Scientist: The target is the PWI domain of human RNA-binding protein 25: PELFAYPLDWSIVDSILMERRIRPWINKKIIEYIGEEEATLVDFVCSKVMAHSSPQSILDDVAMVLDEEAEVFIVKMWRLLIYETEAKKIGLVK

The starting design is a 77-residue minibinder: PLRKLSEEKLYSLASLALFGHAGLEIDEEFLRILRSGDLDKAVEYADRNASEFTAEGIELFRKVIEKIRAEREAARQ

Backbone model:
């Protein structure tokens, strides 16, 4: 999707943003998809984001586990990443 | 809809942890081992080839293997 072409500011994606904002959201969504916590999948996704992996590569990997739900999940995650990094750049969040 | 991961999907997750974390394509021999159900042999494969994987990936892989073992034990009860 067009969202994946957005020039994400990776310099703002640090461990604090991930642990405080992104990881809790990922955990919540995975519980919604599979009905229980799955820390290994959460950790995998967080690790790939911290490694600056492309959203398409993360989607392809996650689809092996979440099937058709993977696209919706990664699209929403990428929207969140863009929002959080842009909001931090302009001082709406700390 | 909400759905607990099947054992087959846990095999995918284990493979993803081990190979995907290292940026590697999943090896077909490894998939065959997992699909045979021989979890000890899968762990052996990871140990034997540890230099090709990341430490974090191996740790995540081992956690998935233990989850499979626990679920198999629960199903026997």
């Amino acid at each position: 999707p067009e969202l994946f072409a957005y020039p994400l500011d990776w310099s703002i994606v640090d461990s604090i943003l991930m642990e405080r904002r992104i990881r809790p959201w990922i955990n919540k969504k995975i519980i919604e998809y599979i009905g229980e916590e799955e820390a290994t999948l959460v950790d995998f996704v967080c690790s790939k984001v911290m490694a600056h992996s492309s959203p398409q590569s993360i989607l392809d990997d996650v689809a092996m586990v979440l099937d058709e739900e993977a696209e919706v999940f990664i699209v929403k995650m990428w929207r969140l990443l863009i929002y959080e990094t842009e909001a931090k750049k302009i001082g709406l969040v700390k | 809809p909400l759905r607990k991961l099947s054992e087959e999907k846990l095999y995918s997750l284990a493979s993803l942890a081990l190979f995907g974390h290292a940026g590697l394509e999943i090896d077909e021999e490894f998939l065959r081992i997992l699909r045979s159900g021989d979890l000890d042999k899968a762990v052996e494969y990871a140990d034997r080839n540890a230099s090709e994987f990341t430490a974090e990936g191996i740790e995540l892989f081992r956690k998935v293997i233990e989850k499979i073992r626990a679920e198999r034990e629960a199903a026997r009860q």

Where do they meet?

Colleague: Every structure and binding effect here comes from computation, with no experimental measurement behind it. The binder's first helix lays L13 and L16 across a hydrophobic patch formed by target L41, F44, M64 and V65. Its fourth helix covers target T40 with L60 and V64, while its N-terminal loop makes backbone hydrogen bonds to target Y33 and I34. Acidic target residues, including E36, E38 and D67, border the site.

Scientist: Does the binder mutation L2M improve complementarity with the target?

Colleague: No, predicted binding is about the same. Leucine rests against target E32 and Y33, and methionine against E32 and G35. Exchanging similar hydrophobic side chains in this loop seems to matter little, so the starting design remains the running best.

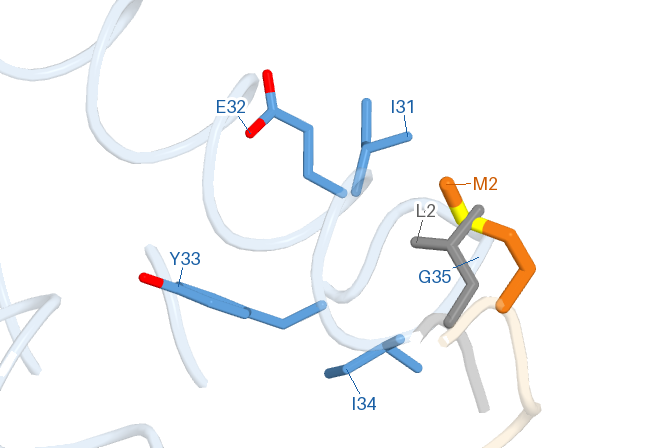
L2M beside target E32, Y33 and G35, with the old side chain gray, the new one orange and target residues blue. Only one of the repeated predictions is pictured each time, with dashes for its possible hydrogen bonds; the text goes by what most predictions agree on, which may be fewer bonds.

Scientist: I'm tempted to drop R3W+E56T+V64N. Would I miss a better binder?

Colleague: No, drop it; predicted binding declines sharply. In the running best, binder R3 hydrogen-bonds backbone to backbone with target Y33, E56 bonds to target S47, and V64 touches target T40. The candidate has no reliable bound arrangement, so I can't single out a cause.

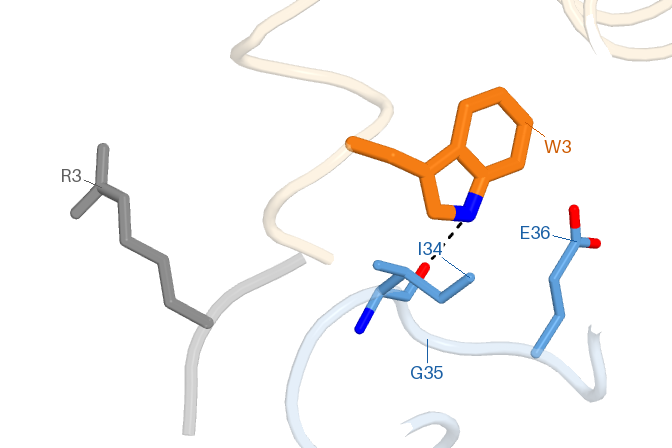
R3W near target I34, G35 and E36, with the earlier binder superimposed on the new pose.

Scientist: Should A17L be avoided?

Colleague: No, it greatly boosts predicted binding. Alanine in the first helix makes no consistent contact, whereas leucine reaches target T40 and F44. Binder K63 also meets T40, while binder L13 leaves it. The longer side chain probably fills unused space and buries more nonpolar surface. This becomes the running best.

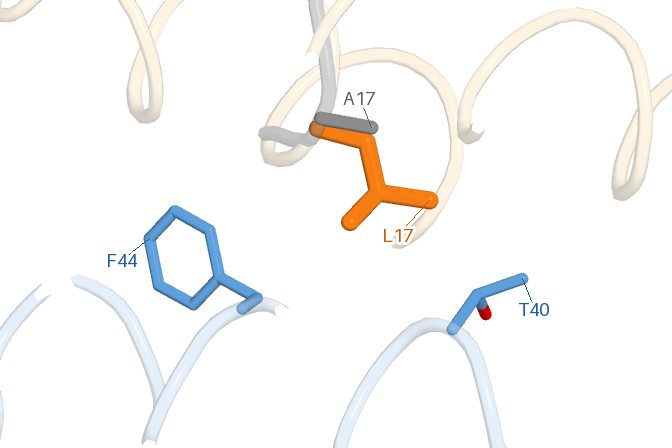
A17L with target T40 and F44.

Scientist: Does adding K4R+I26P+E59R hurt binding?

Colleague: Yes, it's predicted to hurt. Binder R4 keeps lysine's contacts and R59 gains a salt bridge to target D43, but proline gives up the I26 loop contact with target M64. Binder L2 also leaves target E32, and E56 loses its bond to target S47. The new charge pair apparently can't offset the losses.

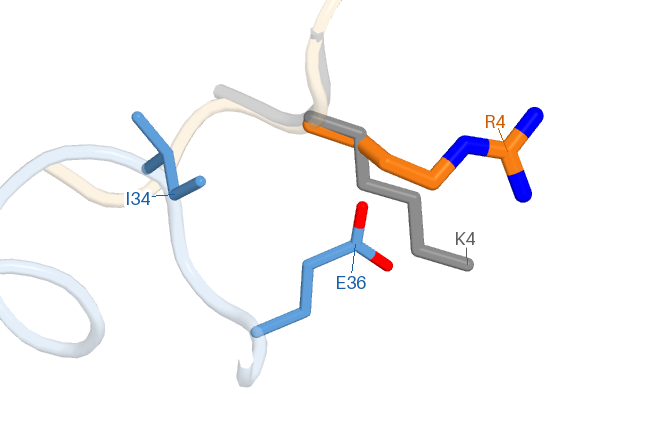
K4R with target I34 and E36.

Scientist: Does I26A+K63N+V64N make a better fit?

Colleague: No, modelled binding is far worse, with no dependable placement on the target. The mutations shorten the side chain touching target M64 and put asparagine at two positions covering target T40. Lost nonpolar packing is plausible, but their effects can't be separated.

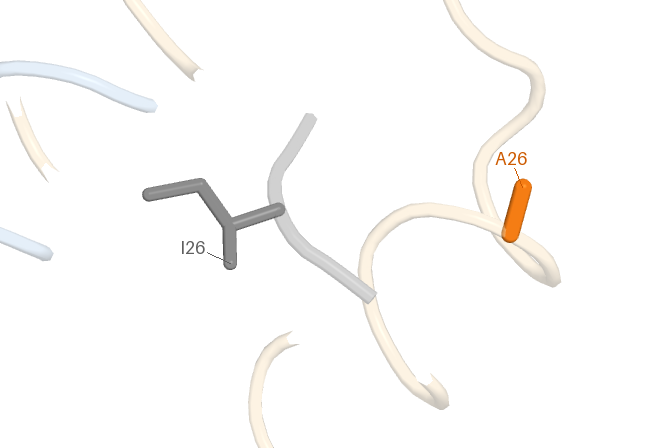
I26A, with the earlier binder superimposed on the new pose and no target residue near enough to draw.

Scientist: Would leaving L2Y+L5A+L13Y off the panel cost me a better binder?

Colleague: No, expected binding falls steeply. In the running best, binder L2 touches target E32 and G35, L5 spans target I34 and V65, and L13 nestles among target E38, L41 and V65. Alanine could leave a gap and Y13 could crowd the patch, but the candidate's structure is too uncertain to tell.

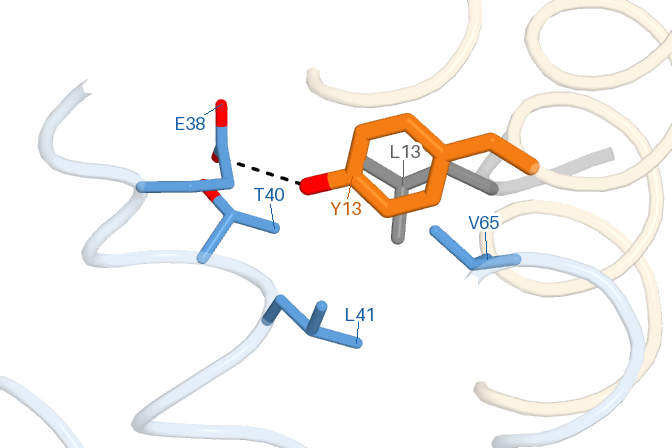
L13Y among target E38, T40, L41 and V65.

Scientist: Should I avoid L16W?

Colleague: Yes, predicted binding drops heavily, and no convincing complex emerges. Binder L16 sits between target F44, D61 and M64. Tryptophan is also hydrophobic, but its broad, rigid rings probably don't fit that space.

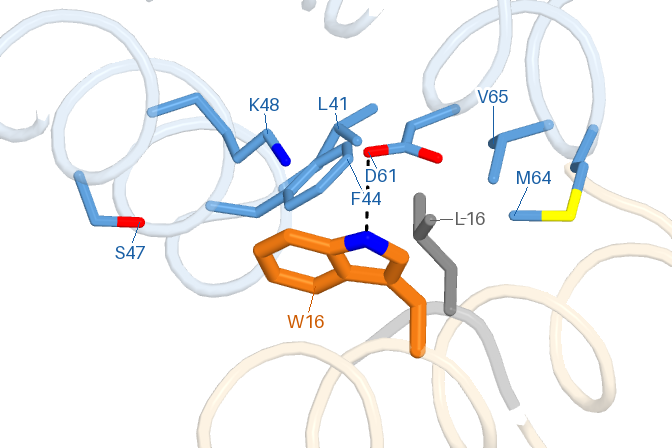
L16W with target F44, D61, M64 and their neighbours.

Scientist: Does L13F hurt binding?

Colleague: Yes, severely, according to the prediction. Leucine's fit against target E38, L41 and V65 gives way to an unreliable pose. Since this mutation stands alone, it suggests that the site suits a branched aliphatic side chain better than a flat ring, consistent with the candidate containing L13Y.

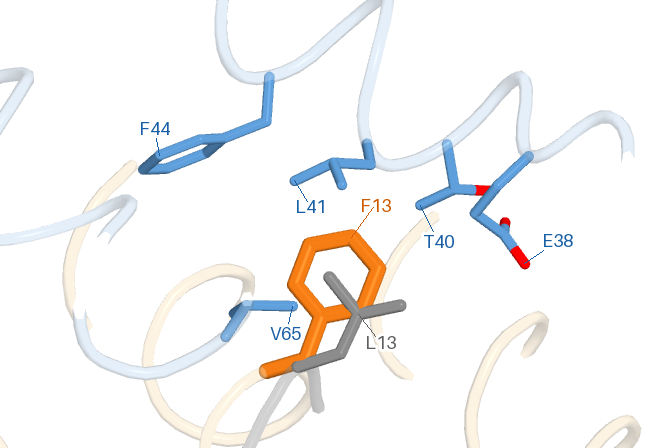
L13F among target E38, L41, F44 and V65.

Scientist: Does L2P+K4R+R62Y improve complementarity?

Colleague: No, computed binding is essentially unchanged. Binder R4 adds a salt bridge to target E36, and R3 gains a backbone bond to target I34. However, P2 only grazes target I34 and G35, where leucine lay against E32 and G35. Neither residue at binder position 62 makes lasting contact. The running best still carries only A17L.

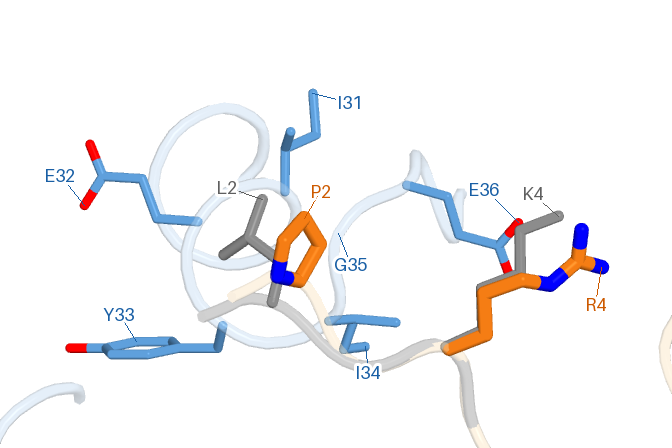
K4R and L2P along target I31 through E36.

Scientist: I'm inclined to discard L17V+H21F+R35E. Would I lose an improvement?

Colleague: No, predicted binding is much weaker. Binder V17 keeps target F44 but no longer reaches T40. F21 adds target S47 to histidine's F44 contact, and binder position 35 stays out of the interface. Binder I26, L60 and K63 also lose contacts with target M64, D43 and T40, respectively. Shortening L17 is a reasonable suspect given A17L, though it isn't isolated here.

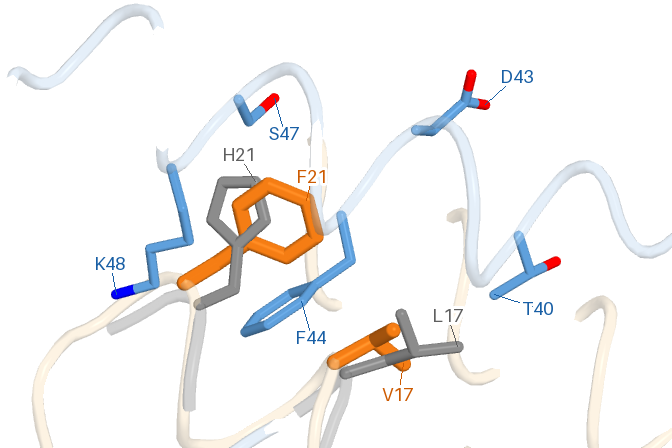
H21F and L17V with target T40, F44 and S47.

Scientist: Is R3T one to avoid?

Colleague: Not necessarily; it's predicted to be neutral. Arginine and threonine both only brush the target around Y33 and I34. Binder K4 loses its backbone bond to target I34 at little apparent cost. The mutation isn't carried forward.

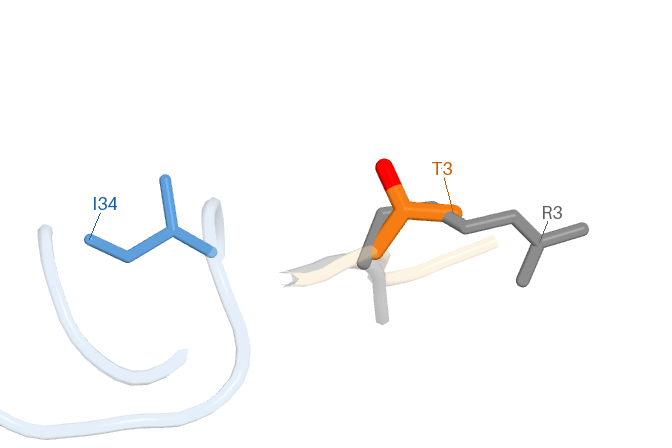
R3T beside target I34.

Scientist: Does K4R+G20W+I26M harm binding?

Colleague: Yes, modelled binding suffers greatly, and the pose is uncertain. In the running best, binder G20 hydrogen-bonds through its backbone to target K48, a close approach that tryptophan might obstruct. K4R, beside target E36, appeared in a neutral candidate, but I26M alters a side chain touching target M64 and could share the blame.

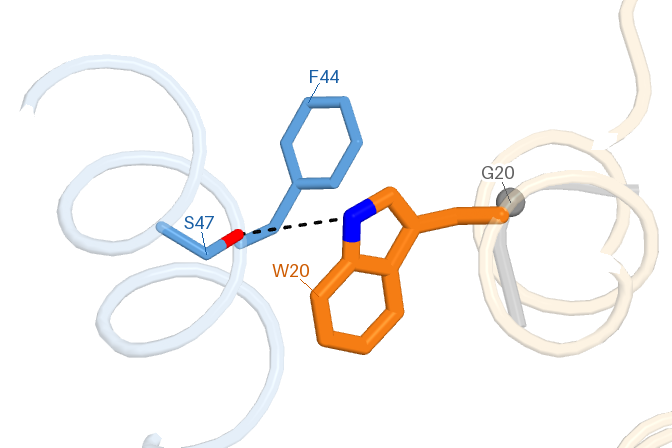
G20W near target F44 and S47, with the earlier binder superimposed on the new pose.

Scientist: Does L2R+K9Y+V64Q suit the target surface better?

Colleague: No, predicted binding worsens considerably. Binder Y9 touches target I34 and V65 but forfeits lysine's salt bridge to D67 and hydrogen bond to the M64 backbone. Binder Q64 loses target T40, and R2 shifts to target I34. Nearby contacts rearrange too, so lost charge pairing may be only part of the explanation.

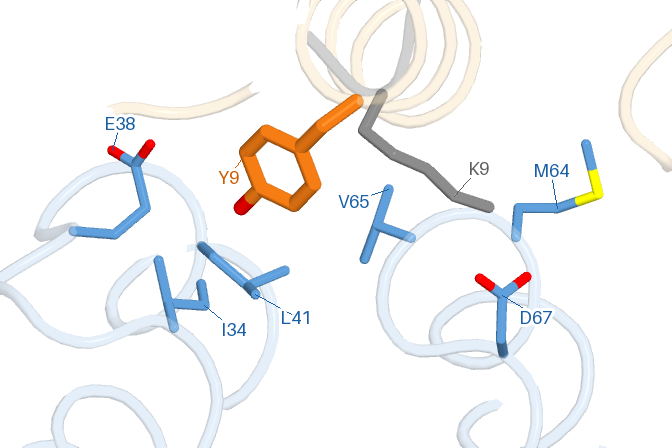
K9Y with target I34, M64, V65 and D67.

Scientist: If I drop K9R+L60Q+V64S, am I passing up a better binder?

Colleague: No, expected binding declines drastically, without a trustworthy complex to inspect. Arginine preserves the positive charge that pairs with target D67. The other mutations make binder L60 and V64 polar, which may undo their packing around target T40 and D43.

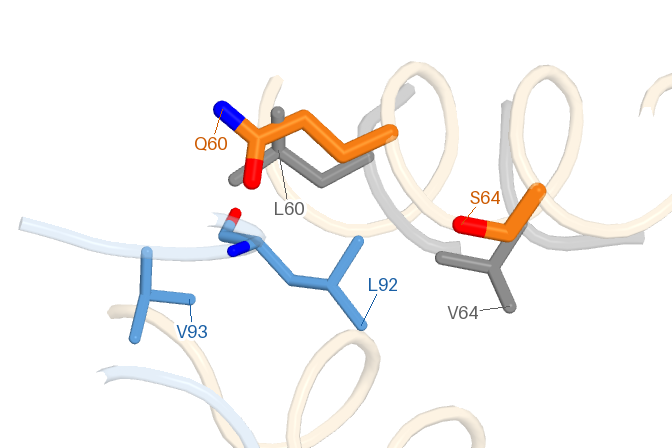
L60Q and V64S near target L92 and V93, with the earlier binder superimposed on the new pose.

Scientist: Should S12N+H21Y+K63T be avoided?

Colleague: No, it slightly boosts predicted binding. Where serine made only glancing contact, binder N12 lies against target M64 and hydrogen-bonds to its backbone. Y21 keeps target F44, adds S47 and bonds to the backbone of D43 and F44. T63 still touches target T40. The new bonds may narrowly outweigh the losses: binder K9's bond to target M64, L16's contact with that residue, and E56's bond to target S47. All three mutations join A17L in the running best.

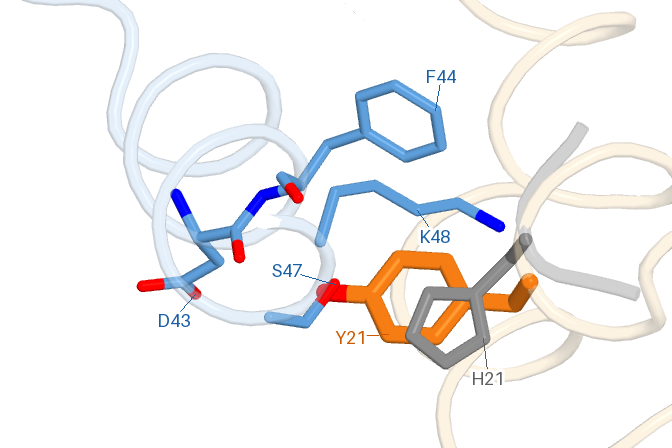
H21Y with target D43, F44, S47 and K48.

Scientist: Does P1M hurt binding?

Colleague: No, predicted binding hardly moves. Either terminal residue only skims the target near Y33. Binder R3 gains a salt bridge to target E68 and K9 regains its bond to target M64, so the contacts don't explain the flat result. The running best keeps proline.

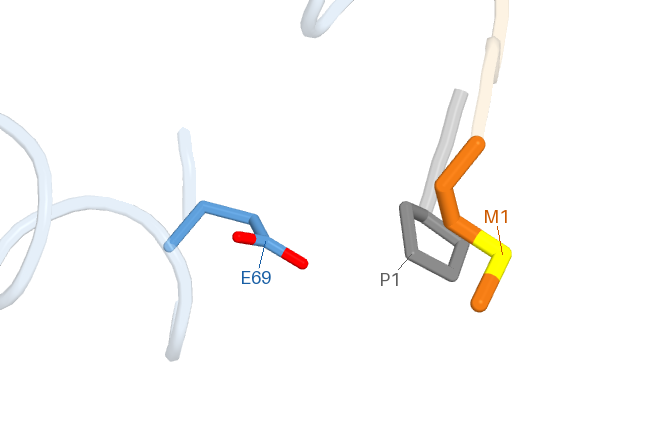
P1M near target E69.

Scientist: Does L2P+F30L+E73A improve complementarity?

Colleague: Yes, predicted binding improves slightly, making this the running best. Binder P2 settles against target I34 and G35 in place of leucine's E32 contact, and R3 pairs with target E68. Binder positions 30 and 73 make no consistent contact before or after. Both L2P and that salt bridge also occur in neutral candidates, so the source of the gain is unclear.

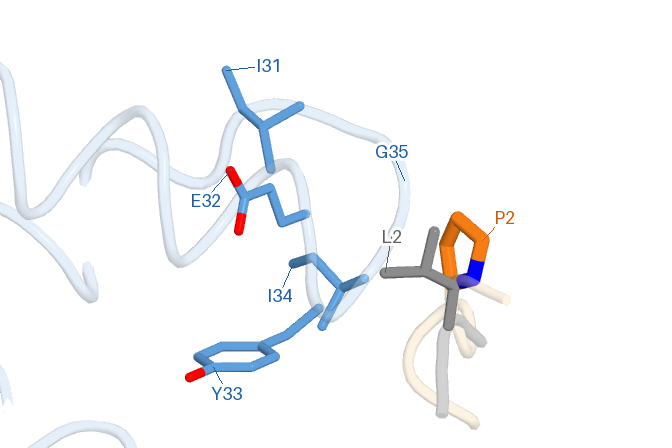
L2P beside target E32, I34 and G35.

Scientist: Which design is best overall?

Colleague: The one carrying L2P+S12N+A17L+H21Y+F30L+K63T+E73A, which has a confidently modelled interface and is predicted to bind far better than the start: PPRKLSEEKLYNLASLLLFGYAGLEIDEELLRILRSGDLDKAVEYADRNASEFTAEGIELFRTVIEKIRAERAAARQ

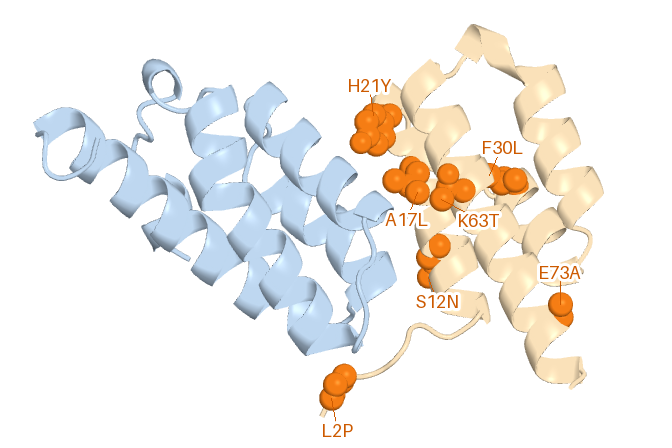
The final complex, with the target pale blue, the binder pale orange and side chains that differ from the start as orange spheres.

Scientist: So what does this target want from a binder?

Colleague: The predictions favor leucines at binder positions 13, 16 and 17, covering the patch around target L41 and F44. Leucine at 17 gives the clearest gain, while phenylalanine at 13 or tryptophan at 16 is enough to spoil the modelled interface. Around that core, binder N12 and Y21 offer hydrogen bonds to the target backbone, though their small predicted benefit is seen only together with T63.

More tentatively, because those mutations come in groups, the predictions favor keeping binder L5, I26, L60 and V64 aliphatic, G20 small, and position 9 positive opposite target D67. Binder K67 pairs with target E36 and E38 but is never varied, and the first few binder residues tolerate several substitutions. The changes to avoid are aromatic bulk at 13 and 16, a short side chain at 17 and, probably, a polar one at 64.